Antibody Fv mutations against a Deinococcus DUF1877 protein

The target is a DUF1877 family protein from Deinococcus: MSALVFAICEARIGESWYEVASFEHGSGRHLLALLDEGMLSGRGWPPESGAGARAGQQDTQAFGATFITAPELAALAHADDDPVTLRAWQAFARVYEDAGAAVRVVIWFL

The starting Fv, numbered sequentially along each chain, is: VH: QVQLQQSGPELVRPGASVKMSCKASGYTFTSFDMHWVKQRPGQALEWIGMIKTLDGETTLNQKFRGKATLNVDKSSNTAYMQLSSLTSEDSAVYYCARLGVSRSYWGQGTTLTVSS VL: DIQMTQSPASLSASVGETVTITCRASENVNKDLTWYQQKQGKSPQLLVYNAKNLAEGVPSRFSGSGSGTQFSLKINSLQPEDFGGYFCQHRFNPPWTFGGGTKLEVK

Here is the predicted structure of the unmutated complex.
């Protein structure tokens, strides 16, 4: 049974976190394994999420919630033997960081 | 082989402080958060908190604020926990643990006895 | 904080029997529910993660189920090595609260 993956990129604007993208990944199983090995799995839900991540929090079938920063995403992509997707996520996040916003990627599975 | 080797048992008096250690081997220390857990004899496990080993950021259970302080020394791959203002309620086994979603690794535990 | 209520606190059973242990969360934790086994004097060992997935090396006689606020661990055809302590823990958000534990004893 393959895990569906959800990944929401959030940026902090002022005091609030806003969803700025919904990222796609072709293999939830691969991403889950990579997160486990890279220290980034299972941190649970971050505080004060935007609407997309809150919907995941309210889905009783969701599992494996975590959140990662842009530097952590870079480390994850470096460890990935098929890194194009994660490097695309990283490139997107960098645009918001260069504009001065804090960025996180909230990840969970179904 | 992942191993978490904890420091030996401690016997201390009320009011003192104690610092216990957890030395990690067999993996890249800074790649995993370190958790600390308390277990009094015959009682349930209590989550004390965790520390991000890369940058030292901590998250503590509110119950342990002012009681527990978590630190790491990246050069020696060692996590530390200090407990302050000890009372008999602090007598317990304390575990360090690397808690992934699908895998967990626990130290052998450090027994703390607080006795007058 | 999310509280975990585990029941029963203790349970006596014979080898070959099937037992069920439950945990209830005070708030939704999705499927972020973990089961541990702990033998007396030993560190906990991971048994089930994400409510239903068996950890590496765990025999198929163990099964976990549930989501939201209600979870169960079932042990079919108990073996002598299955007697000991069992704990649930949620991993939805900090603090990662544990249940009160179940002591499974041989009858």
């Amino acid at each position: 049974m393959s895990a569906l993956v959800f990944a929401i990129c959030e940026a902090r604007i002022g005091e609030s976190w806003y969803e700025v993208a919904s990222f796609e990944h072709g293999s939830g199983r691969h991403l889950l394994a990579l997160l486990d090995e890279g220290m980034l799995s299972g941190r649970g839900w971050p505080p004060e999420s935007g609407a997309g991540a809150r919907a995941g929090q309210q889905d009783t079938q969701a599992f494996g919630a975590t959140f990662i920063t842009a530097p952590e995403l870079a480390a994850l992509a470096h460890a990935d033997d098929d890194p194009v997707t994660l490097r695309a996520w990283q490139a997107f996040a960098r645009v918001y960081e260069d504009a001065g916003a804090a960025v996180r990627v909230v990840i969970w599975f179904l | 082989q992942v191993q978490l080797q904890q420091s030996g048992p401690e016997l201390v008096r009320p009011g003192a402080s104690v610092k216990m250690s957890c030395k990690a081997s067999g993996y890249t220390f800074t790649s995993f958060d370190m958790h600390w857990v308390k277990q009094r004899p015959g009682q349930a496990l209590e989550w004390i908190g965790m520390i991000k080993t890369l940058d030292g950021e901590t998250t503590l259970n509110q119950k342990f604020r002012g009681k527990a302080t978590l630190n790491v020394d990246k050069s020696s791959n060692t996590a530390y926990m200090q407990l302050s203002s000890l009372t008999s309620e602090d007598s317990a086994v304390y575990y360090c643990a690397r808690l992934g979603v699908s895998r967990s690794y626990w130290g052998q535990g450090t027994t703390l006895t607080v006795s007058s | 904080d999310i509280q975990m209520t585990q029941s029963p606190a203790s349970l006596s059973a014979s080898v070959g029997e099937t037992v069920t242990i439950t945990c209830r969360a005070s708030e939704n934790v999705n499927k972020d529910l973990t089961w541990y086994q702990q033998k007396q004097g030993k560190s906990p060992q991971l048994l089930v993660y994400n409510a239903k997935n068996l950890a590496e090396g765990v025999p198929s006689r163990f099964s976990g189920s549930g989501s939201g606020t209600q979870f169960s661990l079932k042990i079919n055809s108990l073996q002598p090595e299955d007697f000991g302590g069992y704990f649930c823990q949620h991993r939805f958000n900090p603090p990662w609260t544990f249940g009160g534990g179940t002591k499974l004893e041989v009858k």

All structures here are modeled, so every effect on binding is a prediction and not a measurement.

The first variant combines heavy V101→N with light N30→K, K31→I and D32→Y, and predicted binding is greatly reduced. In the parent sequence, these three CDR-L1 residues hydrogen-bond to the target backbone at G56, Q57, T60, A62 and G64, while heavy V101 rests against target S41. The variant cannot be placed reliably, so its contacts are unknown, but lysine and tyrosine may be too large to replace short polar side chains here.

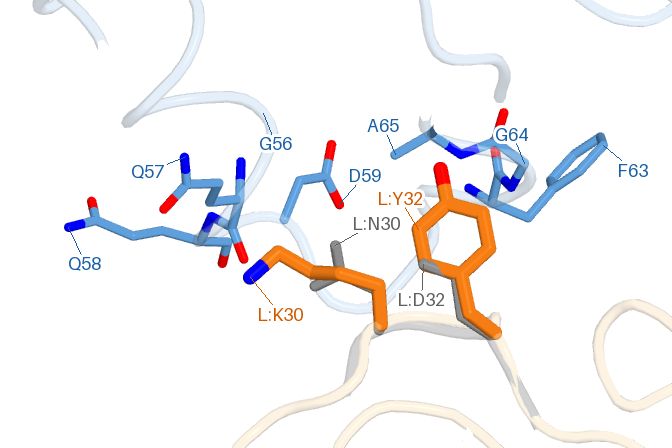
Light N30→K and D32→Y are overlaid on the parent pose near target G56 to D59 and F63 to A65, with old side chains gray, new ones orange and target residues blue. Throughout, dashed lines are the polar contacts of just the one model drawn; a bond that most other predictions lack is treated as absent in the text.

Light N30→M with light F92→L is far less likely to bind, by the model. Methionine lacks the amide suited to bonding with the backbone of target G56 and Q57, and leucine removes the ring that lies against target W45 and Q57. No dependable pose emerges to show which loss matters more.

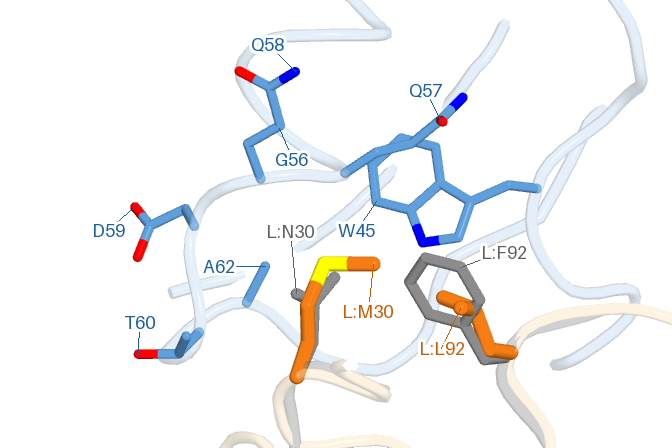
Light N30→M and F92→L are laid onto the parent pose near target W45, G56 and Q57.

Heavy V101→I with light N30→V, N50→D and F92→L is predicted to destabilize the complex severely. The same amide and ring disappear, and light position 50 acquires a negative charge where it meets the nonpolar target F63. Any of these could contribute, though the binding geometry is too uncertain to tell.

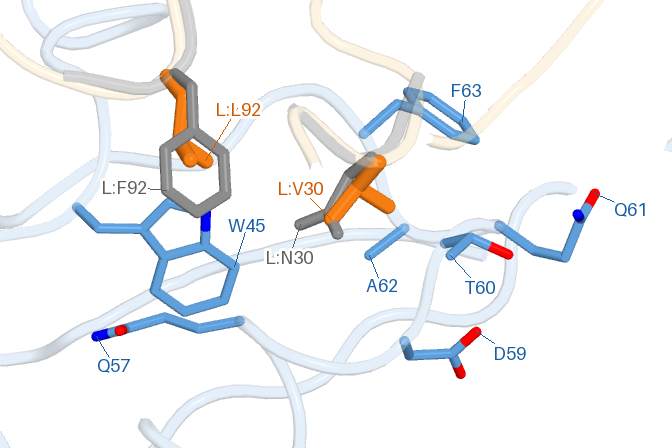
Light N30→V and F92→L are superposed on the parent pose beside target W45, Q57 and T60.

With light F92→A alone, predicted binding is reduced. Phenylalanine packs against target W45 and Q57 and shares a backbone hydrogen bond with W45, whereas alanine only grazes target R43 to W45. Light N30 picks up contacts with target W45 and D59, but light N30 and K31 lose contacts with target T60, and heavy S31 loses its bond to target M39. The ring probably helps seat the whole Fv.

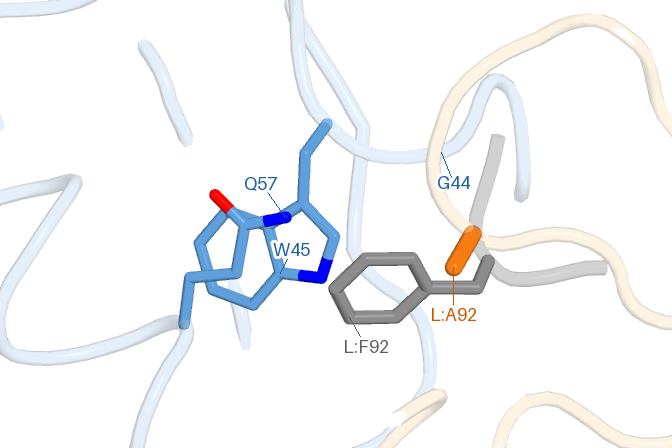
Light F92→A is shown with target G44, W45 and Q57.

Pairing heavy K52→L with heavy S102→Y makes the Fv less likely to bind, by the model. In CDR-H3, tyrosine keeps serine's hydrogen bond to target D36 and adds packing. In CDR-H2, leucine removes a positive charge close to target R43 but makes no lasting contact. The salt bridge between heavy D33 and target R43 also disappears, which may outweigh the local gains.

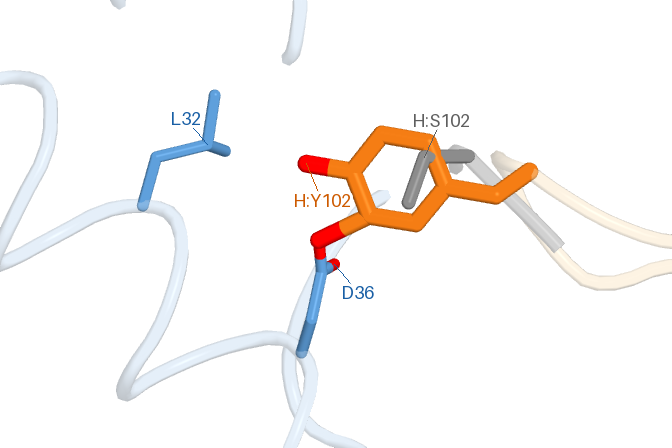
Heavy S102→Y is shown beside target L32 and D36.

Light K31→Y on its own sharply reduces predicted binding. The parent lysine lies against target Q61 and hydrogen-bonds to it, while its backbone pairs with target T60 and A62. The tyrosine variant has no trustworthy pose. A flexible side chain may fit along this target loop in a way that a rigid ring cannot.

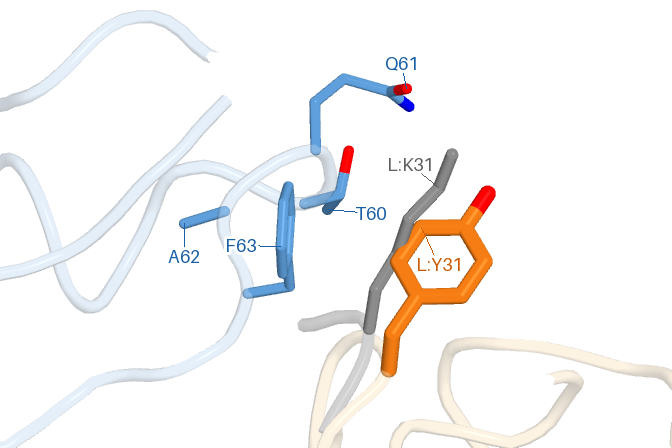
Light K31→Y is shown with target T60 to F63.

Heavy S31→V, F32→L and V101→H together with light D32→S are predicted to destabilize the complex strongly. The histidine reaches target L32 and G64, the leucine still meets target M39, and the valine trades a backbone bond to M39 for packing against target L40, E72 and A75. Meanwhile, light S32 gives up aspartate's contacts with target F63 and G64, light K31 loses its backbone bond to target T60, and heavy D33 approaches the similarly charged target E72. The added packing apparently cannot offset those costs.

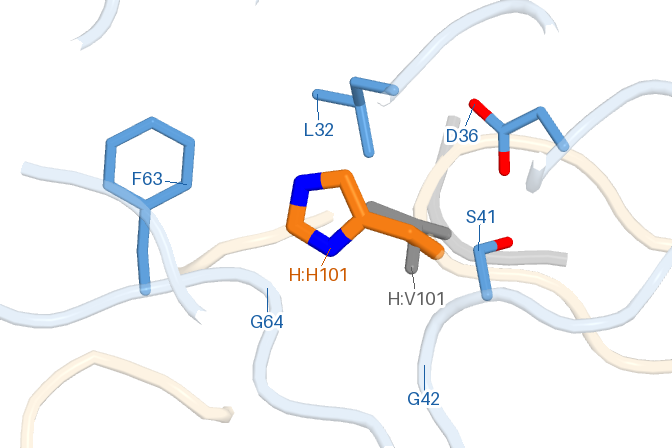
Heavy V101→H is shown among target L32, D36, S41 and G64.

For heavy G100→L with light N50→H, predicted binding is again much reduced. In the parent sequence, the glycine only brushes target D36 and the asparagine sits against target F63. Both replacements add bulk, but without a reliable pose the contacts cannot explain the result.

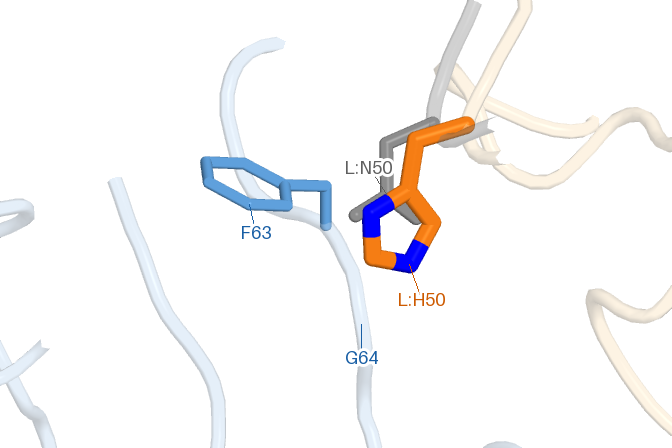
Light N50→H is shown next to target F63 and G64.

Heavy S31→K, K52→A, L54→G and G100→I together improve predicted binding, and this variant becomes the parent sequence. Isoleucine packs against target D36 and M39, where glycine offered almost nothing. Alanine removes the like charge near target R43, this time with the heavy D33 salt bridge intact. Heavy positions 31 and 54 let go of target M39, while heavy R98 now meets it. Hydrogen bonds form from heavy V101 to target S41 and from light N30 to target W45, as some contacts with target E37 and T60 go. Better packing and less repulsion are plausible causes, although no mutation is tested alone.

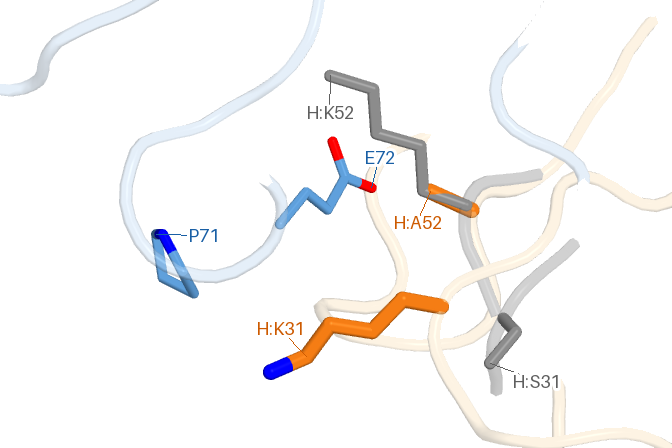
Heavy S31→K and K52→A are shown with target P71 and E72, with the old binder laid onto the new pose.

Heavy R98→A is predicted to stabilize the complex and is carried forward. Arginine packs against target M39 and alanine hardly reaches it, but heavy F32 gains packing there. Trimming a long, charged side chain at the base of CDR-H3 may let the methionine settle against an aromatic partner that suits it better.

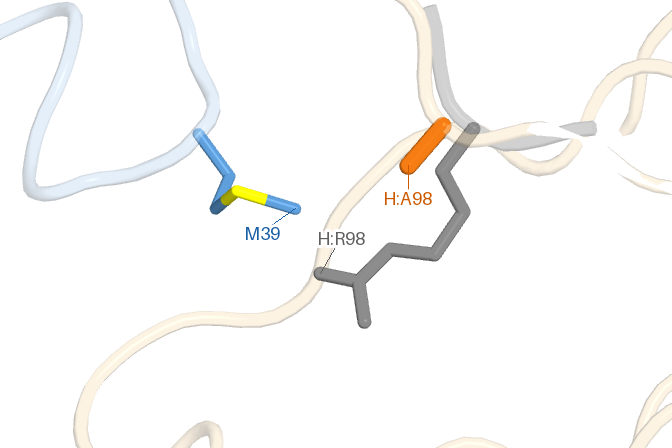
Heavy R98→A is shown beside target M39.

The heavy D33→L variant is much less likely to bind, by the model. This CDR-H1 aspartate forms the salt bridge with target R43, which leucine cannot do, and no convincing pose remains. Since nothing else is mutated, the charge pair looks like an anchor of the interface.

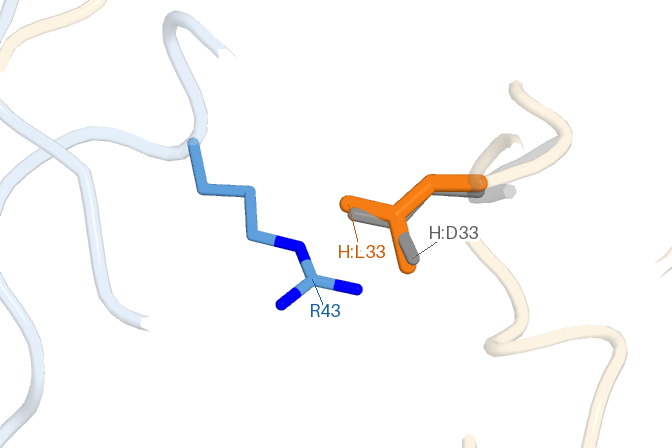
Heavy D33→L is overlaid on the parent pose next to target R43.

Heavy V101→E greatly reduces predicted binding. Glutamate keeps valine's backbone bond and packing with target S41 and also touches target G42, which light W96 stops contacting. These small shifts do not explain so large an effect. One possibility is the cost of burying a negative charge near target D36.

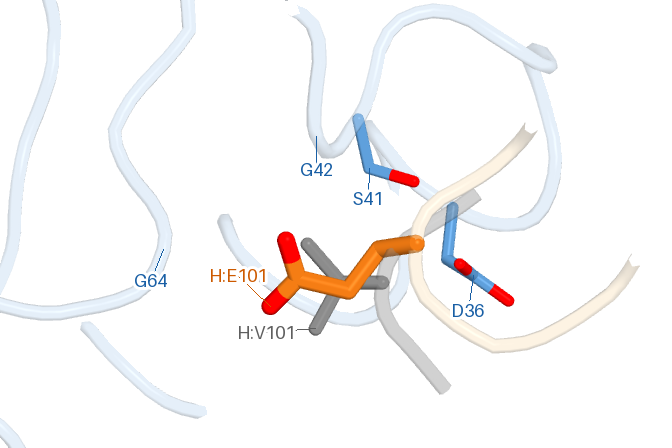
Heavy V101→E is shown among target D36, S41, G42 and G64.

With heavy F29→I and S102→R, the Fv is more likely to bind, by the model, and both mutations join the parent sequence. Where serine offers a hydrogen bond to target D36, arginine provides a salt bridge, packing and a backbone hydrogen bond. Neighboring heavy R103 gains a salt bridge to the same aspartate. Heavy position 29 has no persistent target contact before or after, so charge pairing is the likelier cause, though an indirect effect of the isoleucine remains possible.

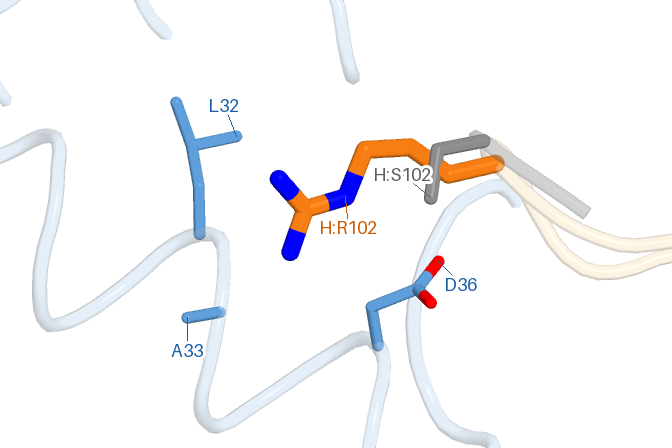
Heavy S102→R is shown with target L32, A33 and D36.

Heavy Y27→F with heavy I100→R is predicted to destabilize the complex. Both positions still contact target M39, but position 100 no longer packs against target D36. Heavy R103 and light N30 lose their bonds to the backbone of target D36 and G56, respectively, although heavy R102 now reaches target A33. Another arginine may crowd an already positive loop.

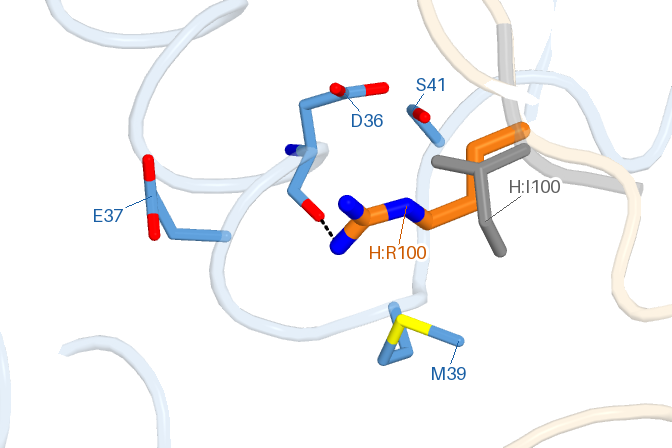
Heavy I100→R is shown near target D36, E37, M39 and S41.

Combining heavy K31→N, I100→N and R103→V with light N50→M leaves predicted binding far lower. Heavy K31 has little contact to lose, but heavy I100 supplies nonpolar packing against target D36 and M39, heavy R103 pairs with D36, and light N50 meets target F63. The variant's placement is uncertain, so blaming the lost bulk and charge in CDR-H3 is only an inference.

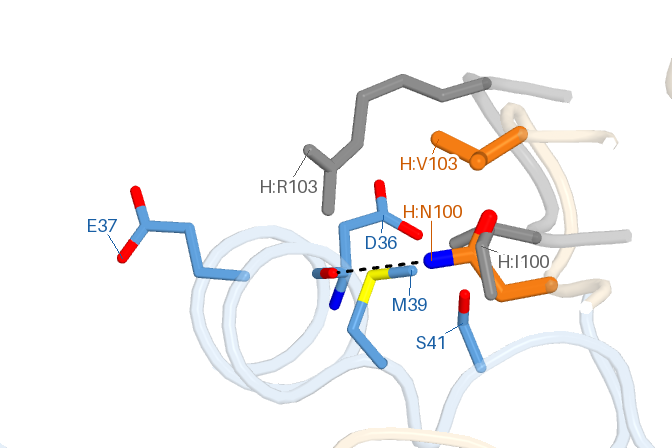
Heavy I100→N and R103→V are laid onto the parent pose near target D36, E37, M39 and S41.

The best design overall carries heavy F29→I, S31→K, K52→A, L54→G, R98→A, G100→I and S102→R with the original light chain, and its predicted binding is greatly improved over the start: VH: QVQLQQSGPELVRPGASVKMSCKASGYTITKFDMHWVKQRPGQALEWIGMIATGDGETTLNQKFRGKATLNVDKSSNTAYMQLSSLTSEDSAVYYCAALIVRRSYWGQGTTLTVSS VL: DIQMTQSPASLSASVGETVTITCRASENVNKDLTWYQQKQGKSPQLLVYNAKNLAEGVPSRFSGSGSGTQFSLKINSLQPEDFGGYFCQHRFNPPWTFGGGTKLEVK

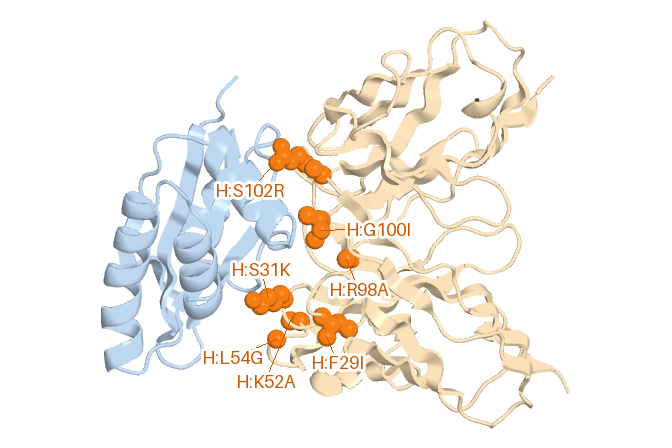
The whole final complex is shown with the target pale blue, the binder pale orange and side chains that differ from the start as orange spheres.

The predictions favor a heavy chain that complements two target charges, with aspartate at heavy 33 for target R43 and arginines at heavy 102 and 103 for target D36. They also favor nonpolar and aromatic surroundings for target M39, supplied by heavy Y27, F32, I100 and Y105, with a small residue at heavy 98. Valine at heavy 101 suits target S41, and alanine at heavy 52 is compatible with the R43 salt bridge.

On the light chain, they favor keeping polar N28, N30, K31 and D32 for hydrogen bonds along target G56 to G64, largely to its backbone, and aromatic F92 against target W45. Light N50, S67 and W96 add contacts around them. The clearest things to avoid are removing the charge at heavy 33, putting glutamate at heavy 101, shrinking light 92 to alanine and placing tyrosine at light 31. Replacing light N30, D32 or N50, or making heavy I100 polar, also looks unfavorable, though that evidence comes only from combined mutations.